Student: How can a nanobody grip a surface where oily side chains lie among charged ones? The target is restriction endonuclease subunit S from Coriobacteriia, possibly just one domain of it.

Target: GRESEPACIEDEIPFKIPVGWEWTRLESVIVLLSGTDLKPSQYNEKNEGIPYLTGASNFTNGELIENRWTIEPSRISNKGELLFTCKGTVGEMAINQFDAAHIARQIMSITPCEYEMLPYIALSLKAMVEDIKSHAKGVIPGIERNTLLARLIPIPPLAEQKRIAGKSAELFGKIA

Starting nanobody: EVQLVESGGGLVQAGGSLRLSCVASGITYGFIFAAWYRQPPGNERDWVATIIFGAPSYADSVKGRFTVSRDNAKNTLYLQMNSLEPEDTATYYCWDEINRIWGQGTLVTVSS

Predicted complex (target, then binder):
Amino acid sequence: GRESEPACIEDEIPFKIPVGWEWTRLESVIVLLSGTDLKPSQYNEKNEGIPYLTGASNFTNGELIENRWTIEPSRISNKGELLFTCKGTVGEMAINQFDAAHIARQIMSITPCEYEMLPYIALSLKAMVEDIKSHAKGVIPGIERNTLLARLIPIPPLAEQKRIAGKSAELFGKIA
Amino acid sequence: EVQLVESGGGLVQAGGSLRLSCVASGITYGFIFAAWYRQPPGNERDWVATIIFGAPSYADSVKGRFTVSRDNAKNTLYLQMNSLEPEDTATYYCWDEINRIWGQGTLVTVSS
């Protein structure tokens, strides 16, 4: 495993994984941007500037809808990044289809170090959220930045990542 | 070489419960991406439940009644089946997507 302080990753390994796979912390494979709220004077409903995404209300069936805009952006997610609601209704995910969007405090933007890993990373995050919800006795308050970044994920070679992510997508849409 | 062995099947009355186990032998890892399927008599094999990175998914016909889980220390995949109905009668198979192998199956018969 990779050295980290204060604890070695090997002390935290959840289970044995196949030869050629590696446990790694999410922080080693992504860049994470936390959003921030804008004041009412900083945004509009007149399509002026770039989209201002405030939370789960902007997520519909895995796609983004826009209803607010800003000419004073500061926490900017770029096209192709994975958006994730970390507070409020936790666990909504969508690929940012806008050239640029300002994200609020309920949203984080994930940029993988290798974009080909993004489907696998998204699957891992979805599983983490479902795991947290399954152990909660009510509304979960959110997922903290450091909790997300410290998450161990088992990483196979890229071809296997694509196969796993593809198979997961097939199964979720297959059985009726 | 990994082999999967299911157990826990049997005859049970409608409304009853069973817990199926799938133990992997020759192991170097736990279950990462695994599933339960079932084949009713005279029918095709149908998906029942999947566990990916510990997160379960279920076919509509079993939601709320069946629970898939795993025990990494025992390298075992489980299917807890509650509120069983006669239409749940089938041979149940464990599938490991990573190694692409099936178990031999365990028969569940639910009598009315």

Tutor: It has to cover nonpolar groups without stranding charges away from water. The site includes a loop bearing Phe15, Lys16, Ile17, Pro18 and Trp21, a helical stretch around Ala127, and another carrying Arg163, Ile164 and Phe172. Both chains are numbered sequentially, without an antibody scheme. Every structure and effect on binding here comes from computation, not experiment.

Student: What happens to binding with T28D and G54N? The binder's Thr28 in CDR1 grazes the target's Lys16 and Ile17, and Gly54 in CDR2 has no steady partner.

Tutor: Binding probably improves, making this the best design so far. Asn54 rests on the target's Asp131 and Asp28 stays near Lys16, although the binder's Gly30 loses a backbone hydrogen bond to Lys16. Added contact or charge attraction could explain the gain, but neither mutation is isolated.

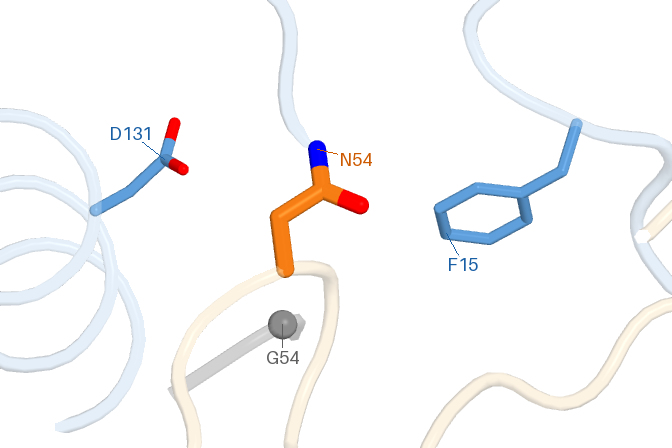
G54N near the target's Phe15 and Asp131, with the old side chain gray, the new one orange and target residues blue. Here and below, any dashes link polar atoms that lie close in one sampled model; a bond that most other predictions lack is treated as absent in the text.

Student: Do G30V and I32K raise, lower or preserve binding? In CDR1, Gly30 brushes the target's Lys16, and Ile32 lies against its Phe15, Ile17 and Trp21.

Tutor: They lower predicted binding sharply, and no reliable complex emerges. Lysine would bring a charge into an oily patch, a plausible cause, though valine might also strain the loop.

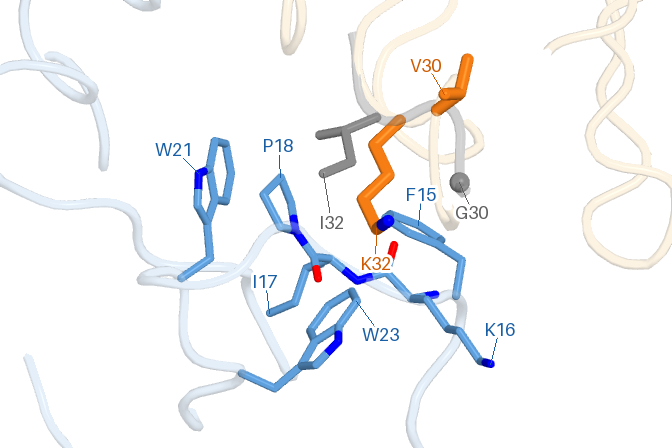
I32K and G30V, overlaid on the earlier pose, by the target's Phe15, Lys16, Ile17 and Trp21.

Student: Do G30E and I98E make it bind better? Gly30 is by Lys16 again, while Ile98 in CDR3 contacts the target's Trp21 and Ile164.

Tutor: No, it is predicted to bind far worse, with no dependable pose. Despite positive target residues nearby, Glu98 would probably pay heavily for shedding water against those nonpolar partners. Glu30 may contribute too.

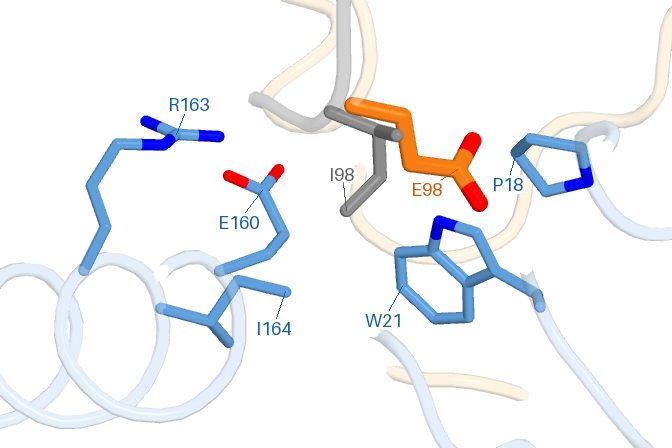
I98E, overlaid on the earlier pose, among the target's Trp21, Arg163 and Ile164.

Student: Does I32F alone hurt or help, given isoleucine's contacts with the target's Phe15, Ile17 and Trp21?

Tutor: It hurts, by the prediction. Phe32 keeps Phe15 and Trp21 but trades Ile17 for Pro18. Even added contacts from the binder's Tyr29 do not compensate. I infer that shape matters as well as oiliness, with a flat ring fitting less well than isoleucine's branched chain.

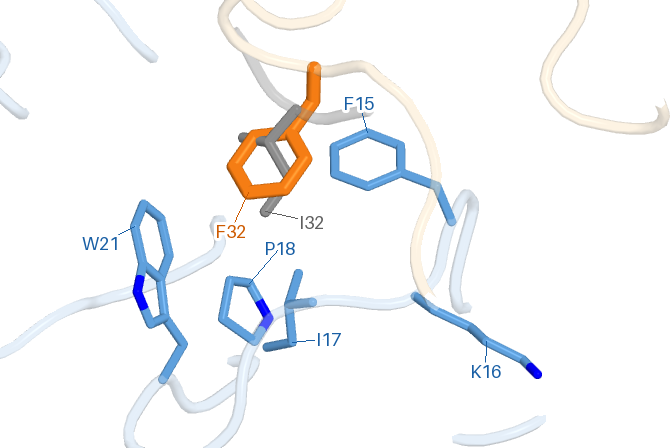
I32F beside the target's Phe15, Ile17, Pro18 and Trp21.

Student: What happens with D28M and F53T? Asp28 skims the target's Lys16, and Phe53 in CDR2 sits on its Ser124, Ala127 and Pro154.

Tutor: Binding probably deteriorates greatly, and the binder's placement becomes uncertain. Threonine is likely too small and polar to cover what the ring covers, but losing the charge at 28 could add to the damage.

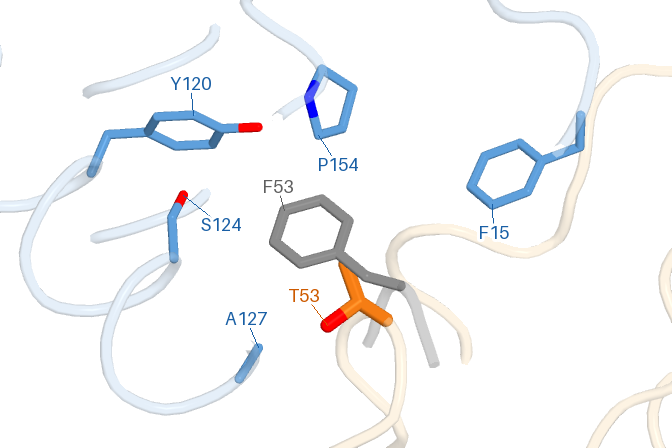
F53T near the target's Tyr120, Ser124, Ala127 and Pro154.

Student: Would I32Y with R100E raise, lower or preserve binding? Ile32 occupies the oily loop patch, and Arg100 in CDR3 leans on the target's Arg163 despite their like charges.

Tutor: The pair lowers computed binding steeply, leaving no trustworthy pose. Glutamate looks attractive beside Arg163, but the target's Glu160 is also nearby. Tyrosine repeats the ring that fared poorly at 32 and adds a hydroxyl, so the charge reversal cannot be judged separately.

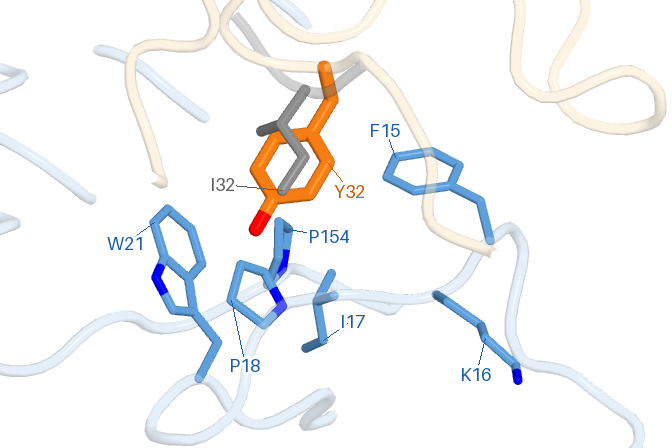
I32Y beside the target's Phe15, Ile17, Pro18 and Trp21.

Student: Is binding better with I98F and R100K? The old residues touch the target's Trp21 and Ile164, and its Arg163, respectively.

Tutor: No, it is expected to be much worse, and the model cannot settle on a complex. Both mutations keep the general chemistry but change shape. Phenylalanine may crowd its site, or lysine may miss the stacking that arginine's flat end allows.

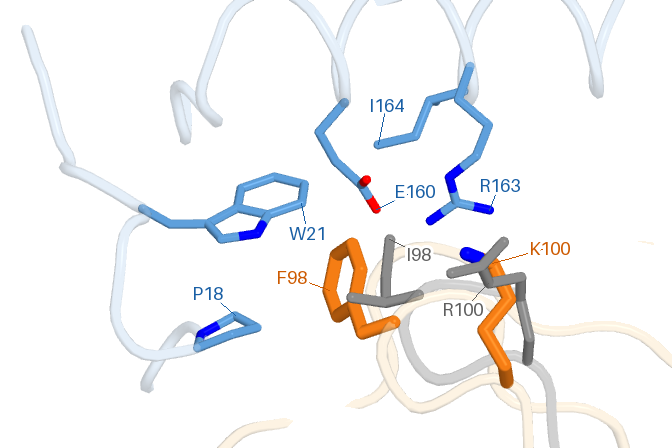
I98F and R100K near the target's Trp21, Glu160, Arg163 and Ile164.

Student: Do T50L and I98Y hurt or help? Thr50 in CDR2 touches the target's Phe172, and Ile98 meets Trp21 and Ile164.

Tutor: They hurt badly in the prediction, again without a credible pose. Both variants with a ring at 98 fare poorly, suggesting limited room, though each carries another mutation. Here the bulkier Leu50 could also be responsible.

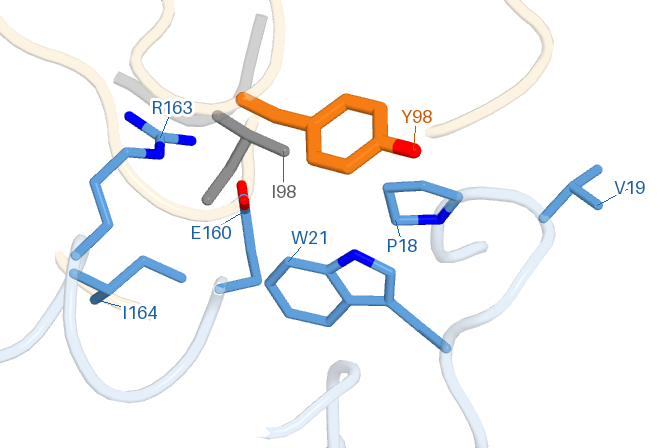
I98Y among the target's Pro18, Trp21, Arg163 and Ile164.

Student: What becomes of binding with D28N and A55V? Asp28 lightly touches the target's Lys16, and Ala55 in CDR2 rests on its Ala127 and Glu130.

Tutor: It probably stays level, so neither is carried forward. Asn28 still grazes Lys16, while Val55 meets Lys126, Ala127 and Phe172. The binder's Thr50 loses Phe172, so contacts may simply be redistributed. The charge at 28 seems dispensable, unless valine offsets its loss.

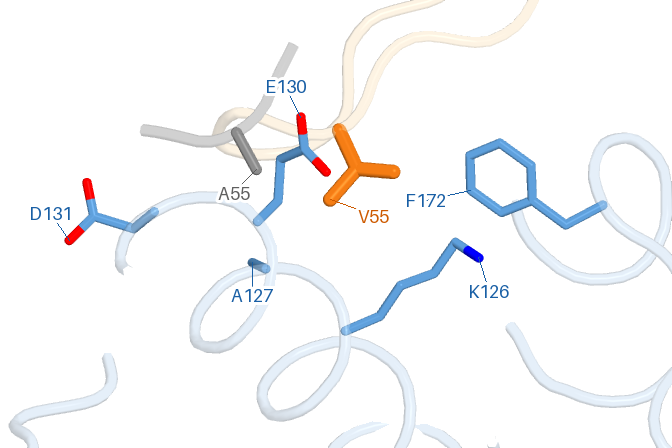
A55V near the target's Lys126, Ala127, Glu130 and Phe172.

Student: Does F33L raise, lower or preserve binding? Phe33 in CDR1 presses against the target's Ile164, Ser168 and Leu171.

Tutor: It raises predicted binding, and this becomes the best design so far. Leu33 itself keeps only Ile164. Elsewhere, the binder's framework Trp47 reaches the target's Gly173 and Phe53 regains Tyr120, while Ile98 loses Ile164. Perhaps a smaller nonpolar side chain lets the surrounding surfaces settle together better.

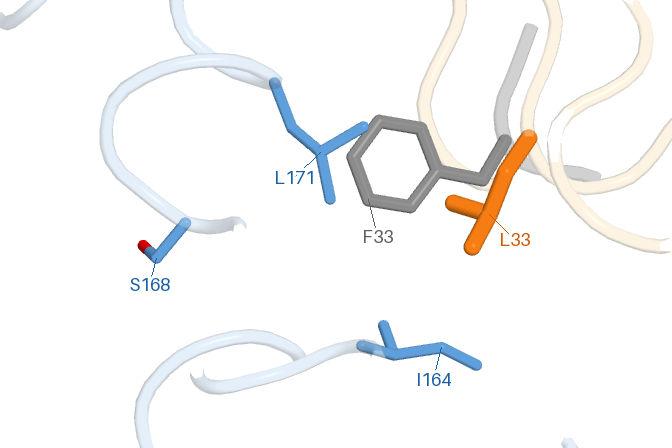
F33L facing the target's Ile164, Ser168 and Leu171.

Student: Does L33Y, replacing that leucine against the target's Ile164, make it bind better?

Tutor: No, modelled binding falls a long way. Tyr33 touches Trp21 and Ile164 and hydrogen-bonds to the target's Tyr120, yet the binder's Ser57 loses its packing on Phe172. Leucine outdoes both rings, so bulk here may disturb the wider fit. A new hydrogen bond does not guarantee a gain.

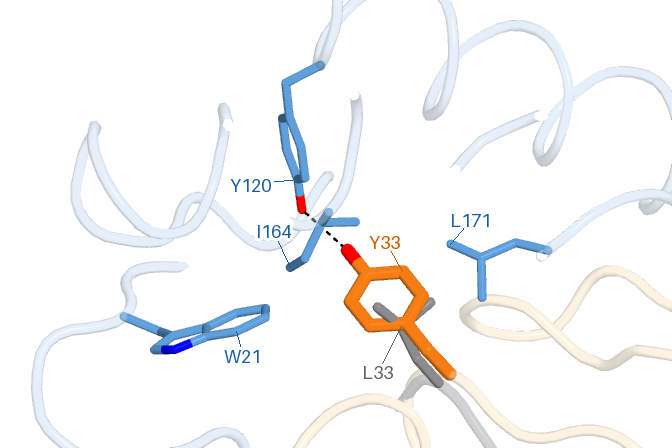
L33Y among the target's Trp21, Tyr120, Ile164 and Leu171.

Student: Do Y29F and I32V hurt or help? Tyr29 in CDR1 lies on the target's Lys16 and Ile17, and Ile32 now touches Phe15, Ile17, Pro18 and Trp21.

Tutor: They hurt predicted binding severely. Val32 keeps the same partners, Phe29 exchanges Ile17 for Pro18, and the binder's Ser57 slips off Phe172. Valine may fill the patch less snugly, but these modest shifts do not explain so large a drop.

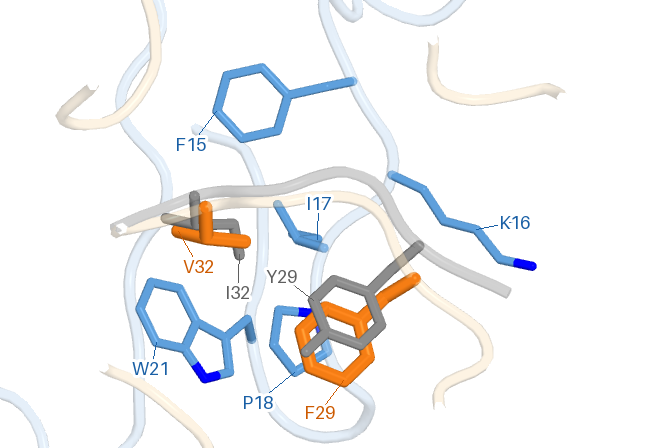
I32V and Y29F against the target's loop from Phe15 to Trp21.

Student: What happens with I32D and N54G? Ile32 holds that same patch, and Asn54 now only brushes the target's Pro14, Phe15 and Asp131.

Tutor: Binding probably deteriorates drastically, with no convincing pose. The starting design docks with glycine at 54, so suspicion falls mainly on aspartate, whose charge would be costly to bury among nonpolar side chains.

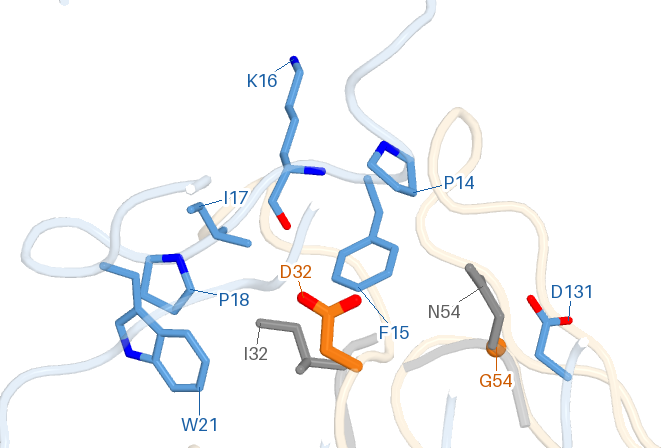
I32D and N54G, overlaid on the earlier pose, near the target's Phe15, Ile17, Trp21 and Asp131.

Student: Do Y29F and I32W raise, lower or preserve binding? Again the old residues lie along the target's loop, sharing Ile17.

Tutor: They lower expected binding greatly, and no arrangement is well supported. Tryptophan may be too large where even phenylalanine does worse. However, both variants containing Y29F fare very poorly, so the missing hydroxyl could matter too.

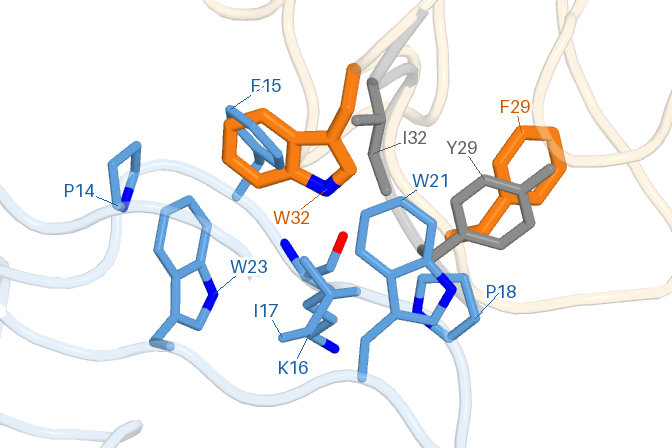
I32W and Y29F, overlaid on the earlier pose, by the target's Phe15, Lys16, Ile17 and Trp21.

Student: Is binding better with G30A and S57T? Gly30 skims the target's Lys16, while Ser57 in CDR2 touches Phe172 and hydrogen-bonds to its backbone.

Tutor: Yes, predicted binding goes up, and both join the best design so far. Thr57 still lies against Phe172 but bonds to the backbone of Leu171, and the binder's Ile98 recovers Ile164. Threonine offers a hydroxyl plus a methyl for packing. Ala30 has no lasting target contact but might steady CDR1, so either mutation could account for the gain.

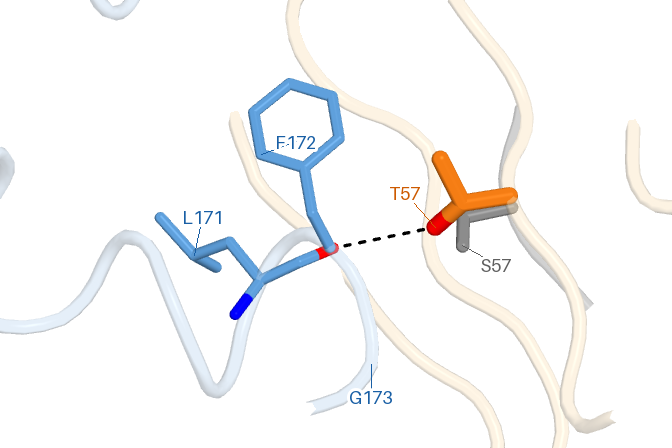
S57T beside the target's Leu171, Phe172 and Gly173.

Student: Do I32T and N54T hurt or help? Ile32 now contacts the target's Phe15, Ile17 and Pro18, while Asn54 grazes Pro14, Phe15 and Asp131.

Tutor: They hurt computed binding. Thr32 touches Phe15 and Trp21 but gives up Ile17 and Pro18, and Thr54 rests on Phe15. In CDR3, Ile98 loses Ile164 and Arg100 loses its packing on Arg163. A smaller, more polar residue probably suits the patch at 32 less well, though Thr54 may share the blame.

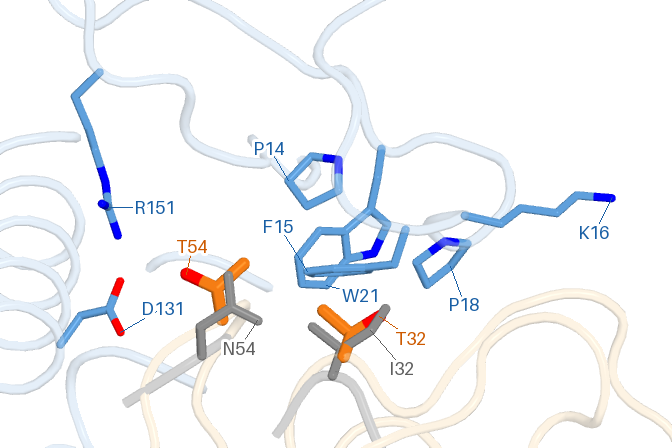
I32T and N54T near the target's Phe15, Pro18, Trp21 and Asp131.

Student: What happens with Y29H, where tyrosine lies along the target's Lys16, Ile17 and Pro18?

Tutor: Binding probably stays level, and tyrosine is retained. His29 keeps the same partners, suggesting that another ring with a polar group can do the job.

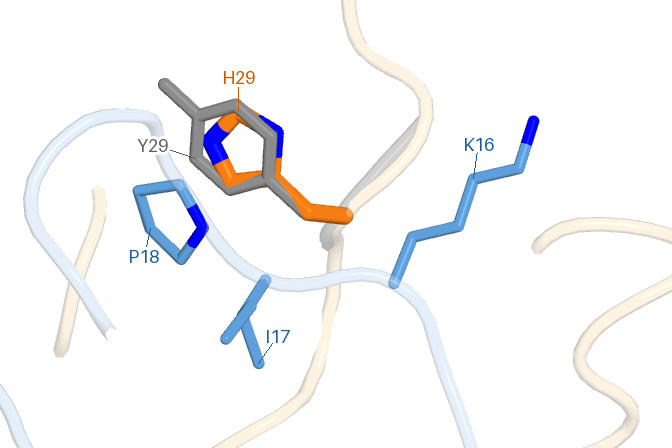
Y29H alongside the target's Lys16, Ile17 and Pro18.

Student: Which design comes out best overall?

Tutor: The one carrying T28D, G30A, F33L, G54N and S57T. It is predicted to bind far better than the start, with a confidently modelled interface.

Final nanobody: EVQLVESGGGLVQAGGSLRLSCVASGIDYAFILAAWYRQPPGNERDWVATIIFNAPTYADSVKGRFTVSRDNAKNTLYLQMNSLEPEDTATYYCWDEINRIWGQGTLVTVSS

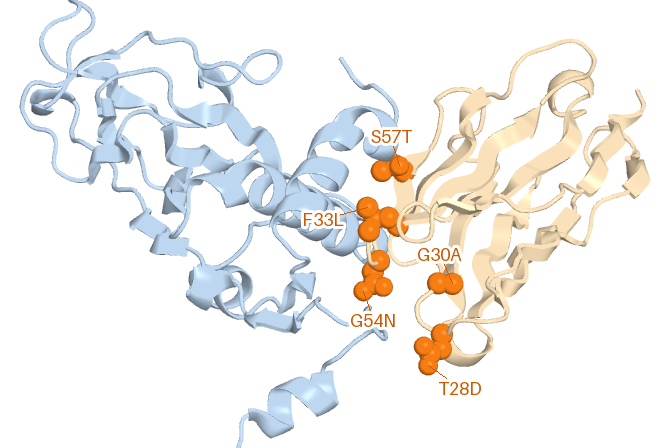
The final complex, with the target pale blue, the binder pale orange and side chains that differ from the start as orange spheres.

Student: So what does this target want from a binder?

Tutor: The predictions favor well-fitted aliphatic side chains at the center: Ile32 on the target's Phe15, Ile17 and Pro18, Leu33 on Ile164 and Leu171, and Ile98 on Trp21 and Ile164. They also favor keeping the ring of Phe53 against Tyr120, Ala127 and Pro154. The evidence is firmest at 32 and 33, where single mutations are compared.

Around that center, the best model uses polar groups. The binder's Thr50 and Thr57 hydrogen-bond to the backbone of the target's Leu171, Asp28 forms a salt bridge with Lys16, and Glu97, never varied, forms one with Arg163. Tyrosine or histidine serves at 29.

The predictions argue against rings at 32 and 33. Less certainly, because the mutations come in pairs, they disfavor charges at 32 or 98, rings at 98, shrinking Ile32 or Phe53, and replacing Arg100.